# Antibody variants against an NAD-dependent epimerase/dehydratase domain-containing protein

The target was an NAD-dependent epimerase/dehydratase domain-containing protein from a Rhodospirillaceae bacterium.

Target sequence, possibly a single domain: MEFRSLLITGGAGFVGSNLAMMFKIAFPDVPVYAVDNLKRRGSELRVSMLQATGIEFLHADVRCPEDLAVLPEFDLLIDCSA

Starting Fv, with heavy (H:) and light (L:) chains each numbered sequentially: VH: EVQLVESGGGLVQPGKSLKLSCEASGFTFKDFAMHWVRQAPGRGLESVAYINTISSLKKYADAVKGRFTVSRDNAKNLLFLQMNILKSEDTAMYYCARQASPHYYWGQGTMVTVSS VL: DIQMTQSPSSLPASLGDRVTINCQASQDILIFLNWYQQKPGKAPKLLIYYASKLADGVPSRFSGSGSGRDSSFTISSLESEDIGSYYCQQLMDYISTFGPGTKLEIK

Folding the sequences together gives this model.
Amino acid sequence: MEFRSLLITGGAGFVGSNLAMMFKIAFPDVPVYAVDNLKRRGSELRVSMLQATGIEFLHADVRCPEDLAVLPEFDLLIDCSA
Amino acid sequence: EVQLVESGGGLVQPGKSLKLSCEASGFTFKDFAMHWVRQAPGRGLESVAYINTISSLKKYADAVKGRFTVSRDNAKNLLFLQMNILKSEDTAMYYCARQASPHYYWGQGTMVTVSS
Amino acid sequence: DIQMTQSPSSLPASLGDRVTINCQASQDILIFLNWYQQKPGKAPKLLIYYASKLADGVPSRFSGSGSGRDSSFTISSLESEDIGSYYCQQLMDYISTFGPGTKLEIK
Repeated sequence: MEFRSLLITGGAGFVGSNLAMMFKIAFPDVPVYAVDNLKRRGSELRVSMLQATGIEFLHADVRCPEDLAVLPEFDLLIDCSA
Repeated sequence: EVQLVESGGGLVQPGKSLKLSCEASGFTFKDFAMHWVRQAPGRGLESVAYINTISSLKKYADAVKGRFTVSRDNAKNLLFLQMNILKSEDTAMYYCARQASPHYYWGQGTMVTVSS
Repeated sequence: DIQMTQSPSSLPASLGDRVTINCQASQDILIFLNWYQQKPGKAPKLLIYYASKLADGVPSRFSGSGSGRDSSFTISSLESEDIGSYYCQQLMDYISTFGPGTKLEIK
């Protein structure tokens, strides 16, 4: 296993946030970024839980080139934005 | 090996300013959120400031809001705390800390004394 | 803000004793709580994370339990190097808060 960091799109959604937390519990020293545009209800509560597990939340729209340009580098992507 | 080295502390008069620095090594600094935590002599630990990896989110304890500013330079592996309008209650050892879920890795601290 | 309390504030104990320190949060923090040991003049050292998980390199005599508002930290058999101060920390806020600390002394 050789990846060094994980980015999850849709990371404040139900599936994305739970996957991010499970991954972070399994690999505490691997940086995990959760990216979401926060358009769905309930996202604010999940952002608090992500922060509590040490996952970095980034408010961004992955369809927006300006938002993509500021994202950290990553070597594994999980797309939960459907 | 993770290393965090704080500097910039010292003796300063109330109402003046001081800027603390933290130099990081042994890890990819830009990938981690950073914190400032302080401890007044003989007292417990108090979180002061938070900054995420890209500086898009900064948070402060109520006691320092409007007076302190956290910033970072990811190219130079530096974390900063600008402390303005210092008060005697700001006297403390200031630690920088790396958040790496759920771990905090701590520096050795730099002492700030605010006294007339 | 989530306020944290700890009891006892000072704990004299003998070598070999089982020692328990309690921590309470003002609201539900689930399992998002750390325990630290601090020696005089040194930075805190992480012992327990997520309320119950042992940090790497920490001896198995240390343990933690609890969820919600109440958590506890236990040393199963006190050793001389365990002297120091112990702090809990909630992780739910970006500006996390610490308990006021428990000073553990060998009598």

All structures and binding outcomes described here were computed, not measured.

## The light-chain loops, CDR-H2 and CDR-H3

The first variant, L:F32L+L:L91I, changed L:Phe32, which lay against target Ala52 and Thr53, and L:Leu91, which also met Ala52. It ranked worse than the starting design. No reliable binding pose emerged, so contacts could not explain the result.

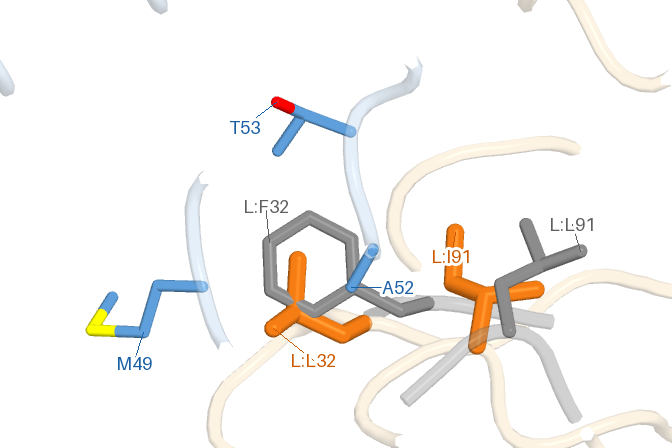
L:F32L+L:L91I near target Met49, Ala52 and Thr53, with old side chains gray, new ones orange and target residues blue. In every panel, a dashed line is a polar contact in that particular model; only those that persist from model to model count as bonds in the text.

H:S101A+L:F32L paired the same leucine with a mutation of H:Ser101, which touched target Lys24 and hydrogen-bonded to the backbone of target Thr53. The calculation disfavored the pair, and its placement was uncertain. Both variants so far had removed the ring of L:Phe32, a possible shared cause.

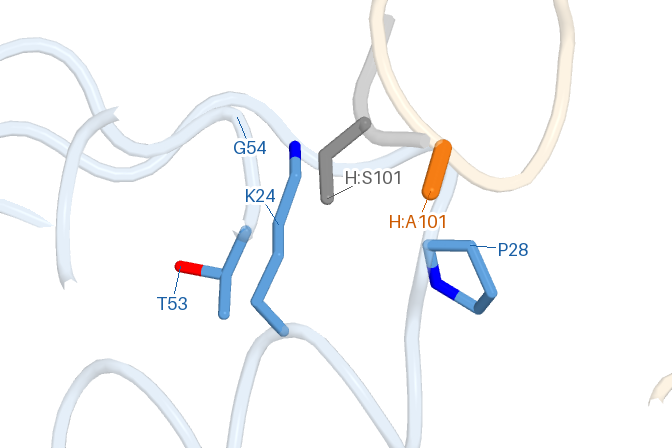
H:S101A, laid onto the earlier pose, near target Lys24, Pro28 and Thr53.

In H:T53R+H:I54L, the original threonine hydrogen-bonded to target Glu56, and the isoleucine rested on target Leu58 and Val70. Predicted affinity decreased, with no dependable pose. Although arginine can pair with glutamate, it may have been too bulky here.

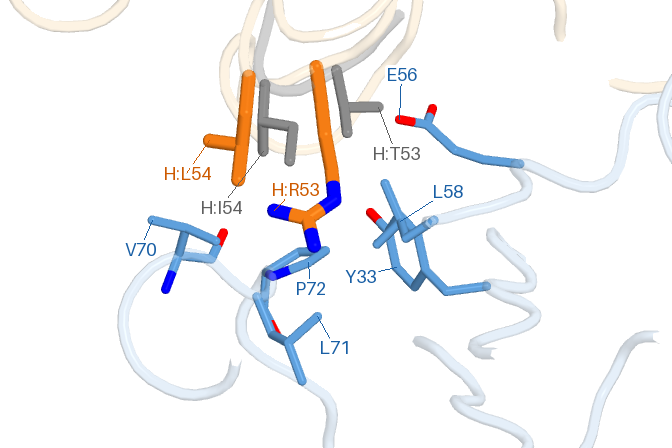
H:T53R+H:I54L, laid onto the earlier pose, near target Glu56, Leu58 and Val70.

H:S101D+H:H103K put charges in place of H:Ser101, beside target Lys24, and H:His103, which grazed target Asp29. The predicted effect was negative. The charges looked complementary, but the model was too uncertain to show whether they paired.

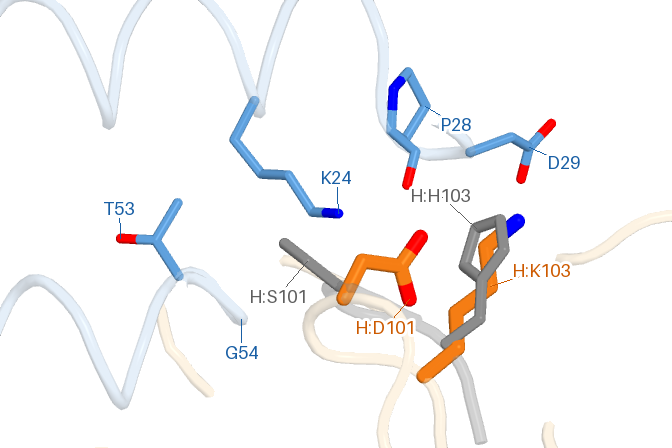
H:S101D+H:H103K near target Lys24, Pro28 and Asp29.

L:Y94W enlarged the aromatic residue resting on target Gln51. It was predicted to be deleterious, leaving the starting design as the best so far. The antibody could not be placed reliably; perhaps the larger ring fitted poorly.

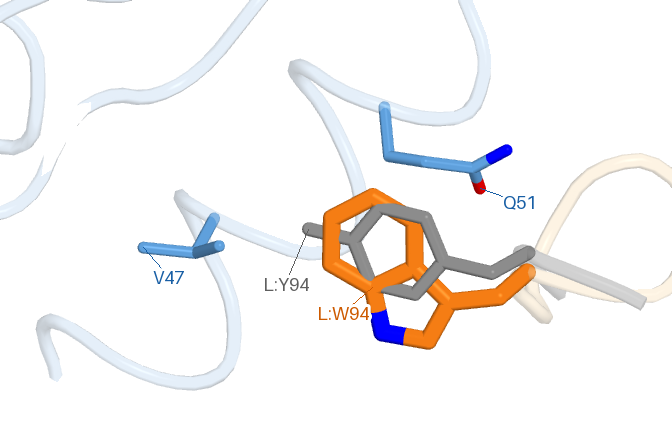
L:Y94W near target Val47 and Gln51.

## CDR-H1, CDR-L1 and their neighbors

Next came H:D31N+H:P102Y. H:Asp31 lay against target Pro31 and hydrogen-bonded to target Tyr33, while H:Pro102 only brushed target Pro28. The variant ranked better, and both mutations were carried forward. H:Asn31 kept the aspartate's contacts, and H:Tyr102 found no stable partner. Elsewhere, H:Arg98 gained a salt bridge to target Asp29 and H:Gln99 engaged target Ala52 and Gly54, while L:Tyr50 lost target Thr53. The benefit may have come from resettling CDR-H3, though neither mutation was tested alone.

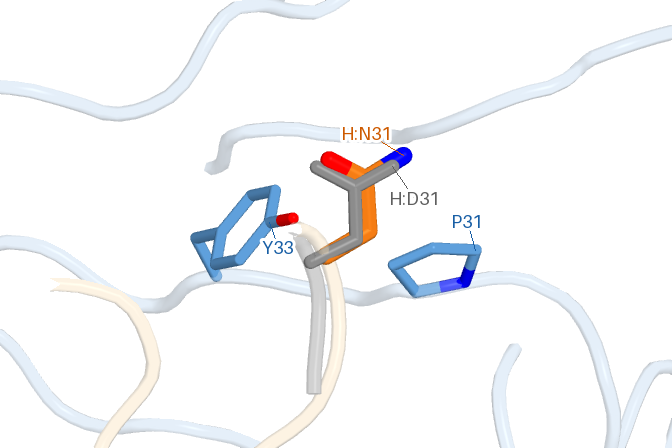
H:D31N near target Pro31 and Tyr33.

L:L30F+L:F32Y enlarged two residues that touched target Met49, with L:Phe32 also meeting target Ala52. The pair was predicted to be neutral and was not kept. L:Phe30 additionally reached target Leu45, and L:Tyr32 retained the old contacts. This largely hydrophobic patch apparently accepted extra bulk without rewarding it.

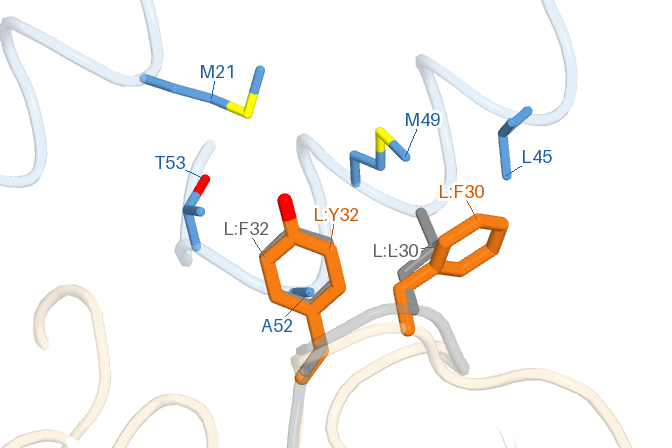
L:L30F+L:F32Y near target Leu45, Met49 and Ala52.

H:N31H+H:F32Y altered two residues lying on target Pro31, the first also bonded to target Tyr33. The ranking stayed about the same, and the variant was set aside. H:His31 reached target Glu73 but lost its backbone hydrogen bond to Tyr33, while H:Tyr32 bonded to the backbone of target Asp29. Gains and losses may have cancelled.

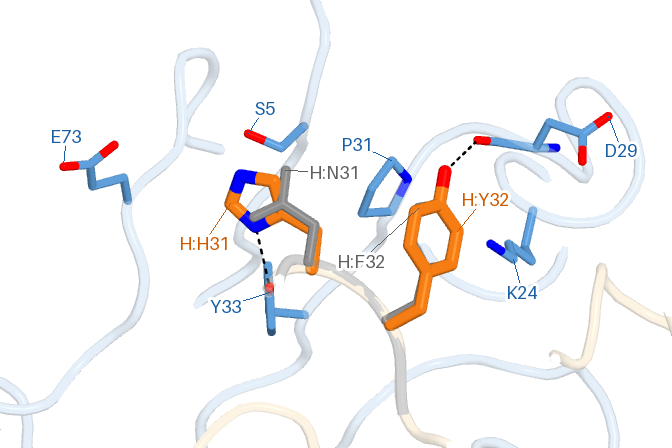
H:N31H+H:F32Y near target Asp29, Pro31, Tyr33 and Glu73.

H:N52S+L:F32M shortened a residue touching target Glu56 and replaced the ring over target Met49 and Ala52. The calculation strongly disfavored it and yielded no trustworthy pose. Losing the ring was again a plausible cost, but the serine could also have contributed.

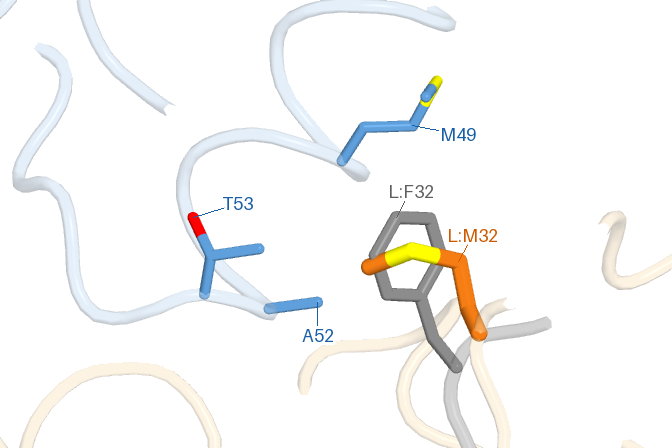
L:F32M near target Met49, Ala52 and Thr53.

In H:T28R+L:F32Y, the original threonine had no lasting target contact, and the phenylalanine covered target Met49 and Ala52. Predicted affinity increased, making this the best design so far. L:Tyr32 held the same partners, H:Arg28 had no consistent one, and H:Asn31 gained a hydrogen bond to the backbone of target Glu73. Because L:F32Y had been part of a neutral pair, the arginine may have helped indirectly, but the contacts did not settle this.

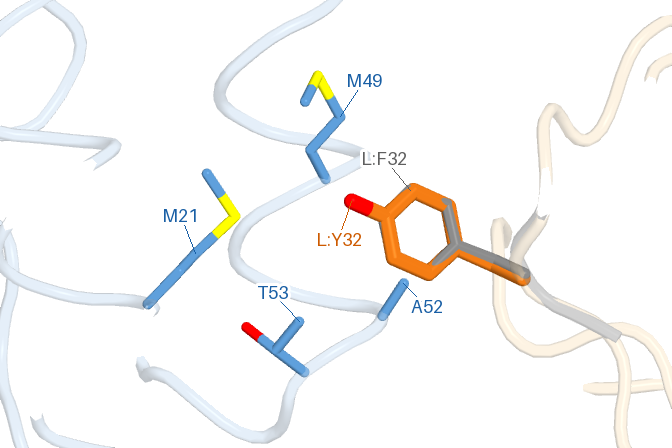
L:F32Y near target Met21, Met49 and Ala52.

## CDR-H3 and the surrounding loops

H:S101D+L:L91M changed the serine against target Lys24 and Pro28 and the leucine against target Ala52. It ranked worse than the best design so far. H:Asp101 kept the serine's contacts without forming a salt bridge, and L:Met91 only skimmed target Gln51 and Ala52. L:Tyr50 lost target Ile25, although H:Ile54 gained target Val70. Looser packing or an unpaired charge could have been responsible.

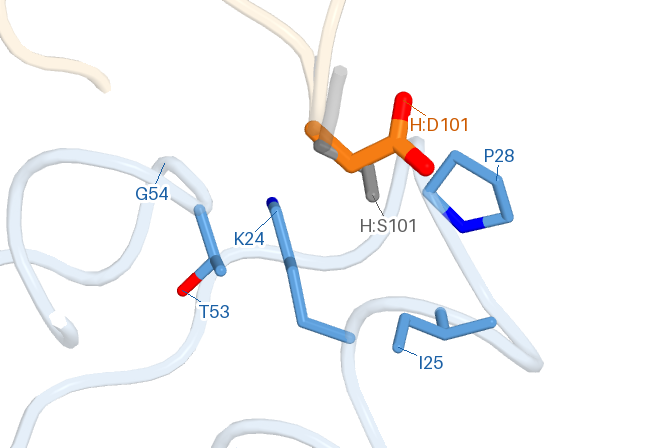
H:S101D near target Lys24, Ile25 and Pro28.

H:F32L removed the ring that spanned target Asp29 and Pro31. Its predicted effect was negative. Leucine reached only Pro31, and H:Ala100 and H:Tyr105 lost their packing against target Pro28 and Asp29, respectively. Since tyrosine had been tolerated in an earlier pair, an aromatic ring here probably supported the neighboring CDR-H3 contacts.

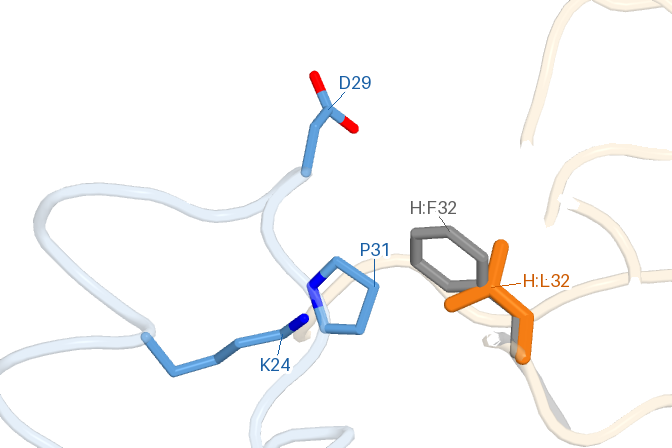
H:F32L near target Lys24, Asp29 and Pro31.

H:Q99P+L:L30I replaced the glutamine that bonded to the backbone of target Ala52 and touched target Gly54, along with the leucine on target Met49. This variant was disfavored. L:Ile30 still met Met49, but H:Pro99 made no persistent contact. Proline cannot donate a hydrogen bond and restricts the backbone, making it the likelier cause.

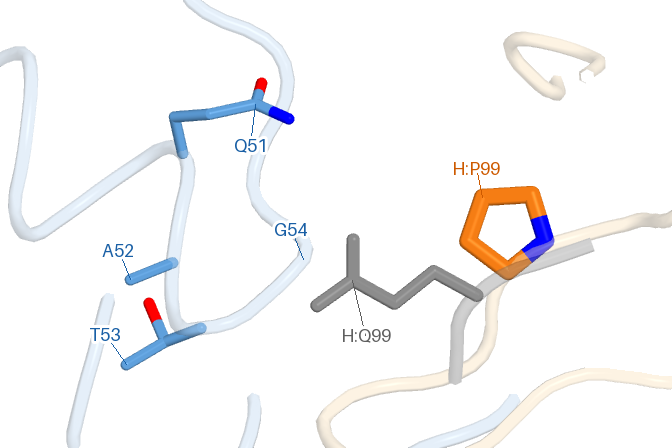
H:Q99P near target Ala52, Thr53 and Gly54.

H:R98L+L:Y32I exchanged the arginine paired with target Asp29 and the tyrosine on target Met49 and Ala52. Predicted affinity fell. The salt bridge vanished, and L:Ile32 shifted to target Leu45, Ser48 and Met49. L:Tyr50 traded target Ile25 for Met49 and Thr53, and L:Met92 lost target Ser48. The new contacts apparently could not make up for the missing charge pair and ring.

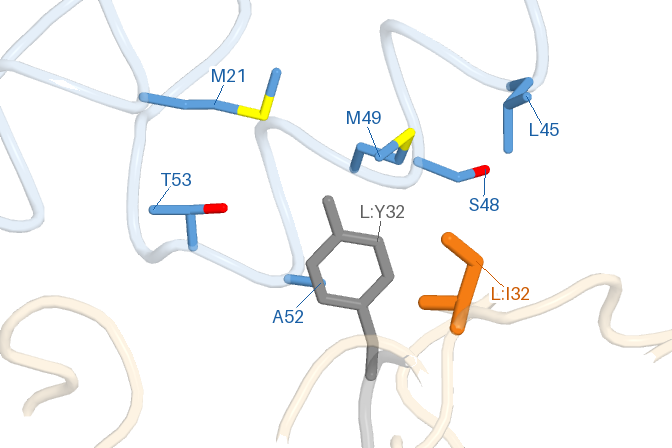
L:Y32I near target Leu45, Ser48, Met49 and Ala52.

L:Y50I put a smaller side chain in place of the tyrosine touching target Ile25. The mutation was predicted to be beneficial and was kept. L:Ile50 had no regular target partner, but H:Tyr102 now lay against target Ile25 and Ala52 and hydrogen-bonded to target Thr53. Trimming one residue seemed to make room for a better-placed one on the other chain.

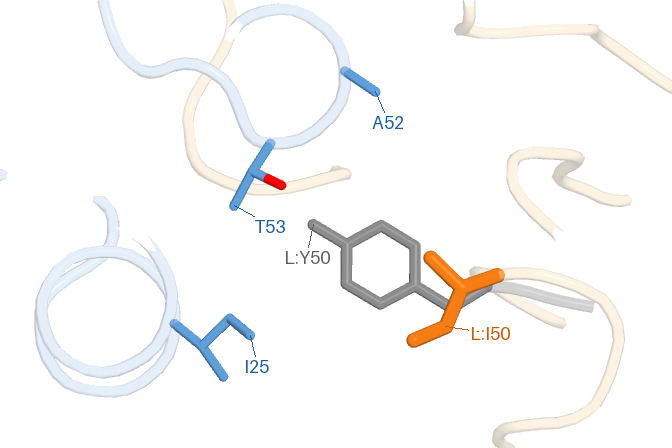
L:Y50I near target Ile25, Ala52 and Thr53.

H:A100L+H:Y105K changed the alanine on target Pro28 and the tyrosine that touched and hydrogen-bonded to target Asp29. The pair ranked worse. H:Leu100 made only glancing contact with target Ala52 through Gly54, and H:Lys105 did not pair with Asp29. CDR-H3 gained hydrogen bonds to the target backbone, but H:Lys30 lost its salt bridge to target Glu73, and H:Asn31 lost bonds to target Tyr33 and Glu73. The mutations may have shifted the heavy chain at the expense of CDR-H1.

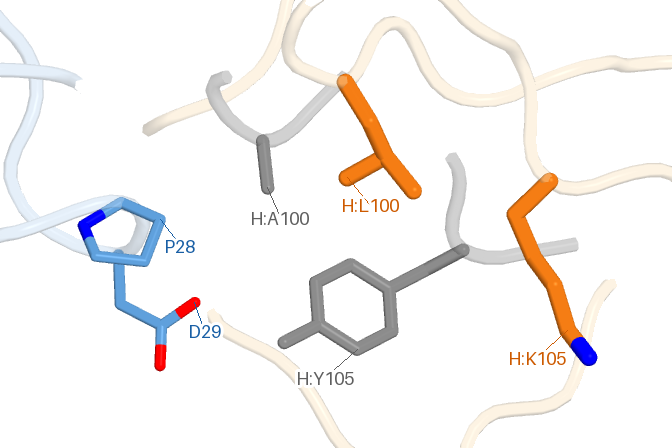
H:A100L+H:Y105K near target Pro28 and Asp29.

H:T53S removed a methyl group from the CDR-H2 threonine that pressed against and hydrogen-bonded to target Glu56. The calculation favored it, and it was retained. H:Ser53 preserved the hydrogen bonds while giving up the packing, and H:Ile54 gained contact with target Leu58. The smaller residue probably let the loop settle against the target strand, consistent with the poorer ranking of the arginine-containing variant.

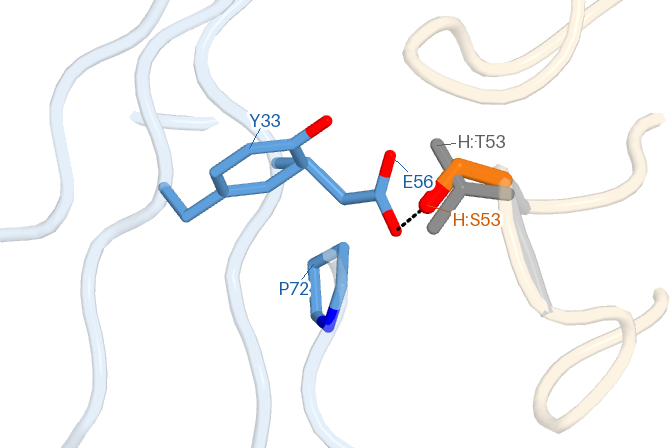
H:T53S near target Tyr33, Glu56 and Pro72.

## The interface as a whole

The best design overall carried H:T28R+H:D31N+H:T53S+H:P102Y+L:F32Y+L:Y50I. It ranked far better than the start, and its interface was predicted with moderate confidence.

Final sequences: VH: EVQLVESGGGLVQPGKSLKLSCEASGFRFKNFAMHWVRQAPGRGLESVAYINSISSLKKYADAVKGRFTVSRDNAKNLLFLQMNILKSEDTAMYYCARQASYHYYWGQGTMVTVSS VL: DIQMTQSPSSLPASLGDRVTINCQASQDILIYLNWYQQKPGKAPKLLIYIASKLADGVPSRFSGSGSGRDSSFTISSLESEDIGSYYCQQLMDYISTFGPGTKLEIK

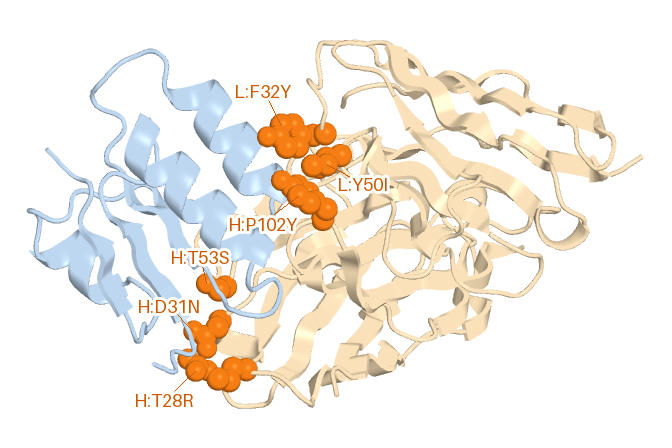
The final complex, with the target pale blue, the binder pale orange and side chains that differ from the start as orange spheres.

Around target Asp29, Pro31 and Tyr33, the predictions favored a mix of polar and aromatic partners: H:Arg98 for the salt bridge, H:Asn31 for hydrogen bonds, and rings at H:Phe32 and H:Tyr105. Nearby, H:Lys30 paired with target Glu73. The role of H:Arg28 stayed unclear, as it ended up against the like-charged target Arg4. The target strand bearing Glu56 and Leu58 suited a small hydroxyl residue, H:Ser53, beside hydrophobic H:Ile54.

On the target's helical surface around Ile25, Met49, Ala52 and Thr53, the predictions favored aromatic L:Tyr32, aliphatic L:Leu91, a hydrogen-bond donor at H:Gln99, and H:Tyr102 with the smaller L:Ile50 alongside. They disfavored variants that removed the ring at position 32 of either antibody chain, enlarged L:Tyr94, or put proline or new charges into CDR-H3, although most of these mutations were tested in pairs. A nearby opposite charge on the target was not enough to make a new charge favorable.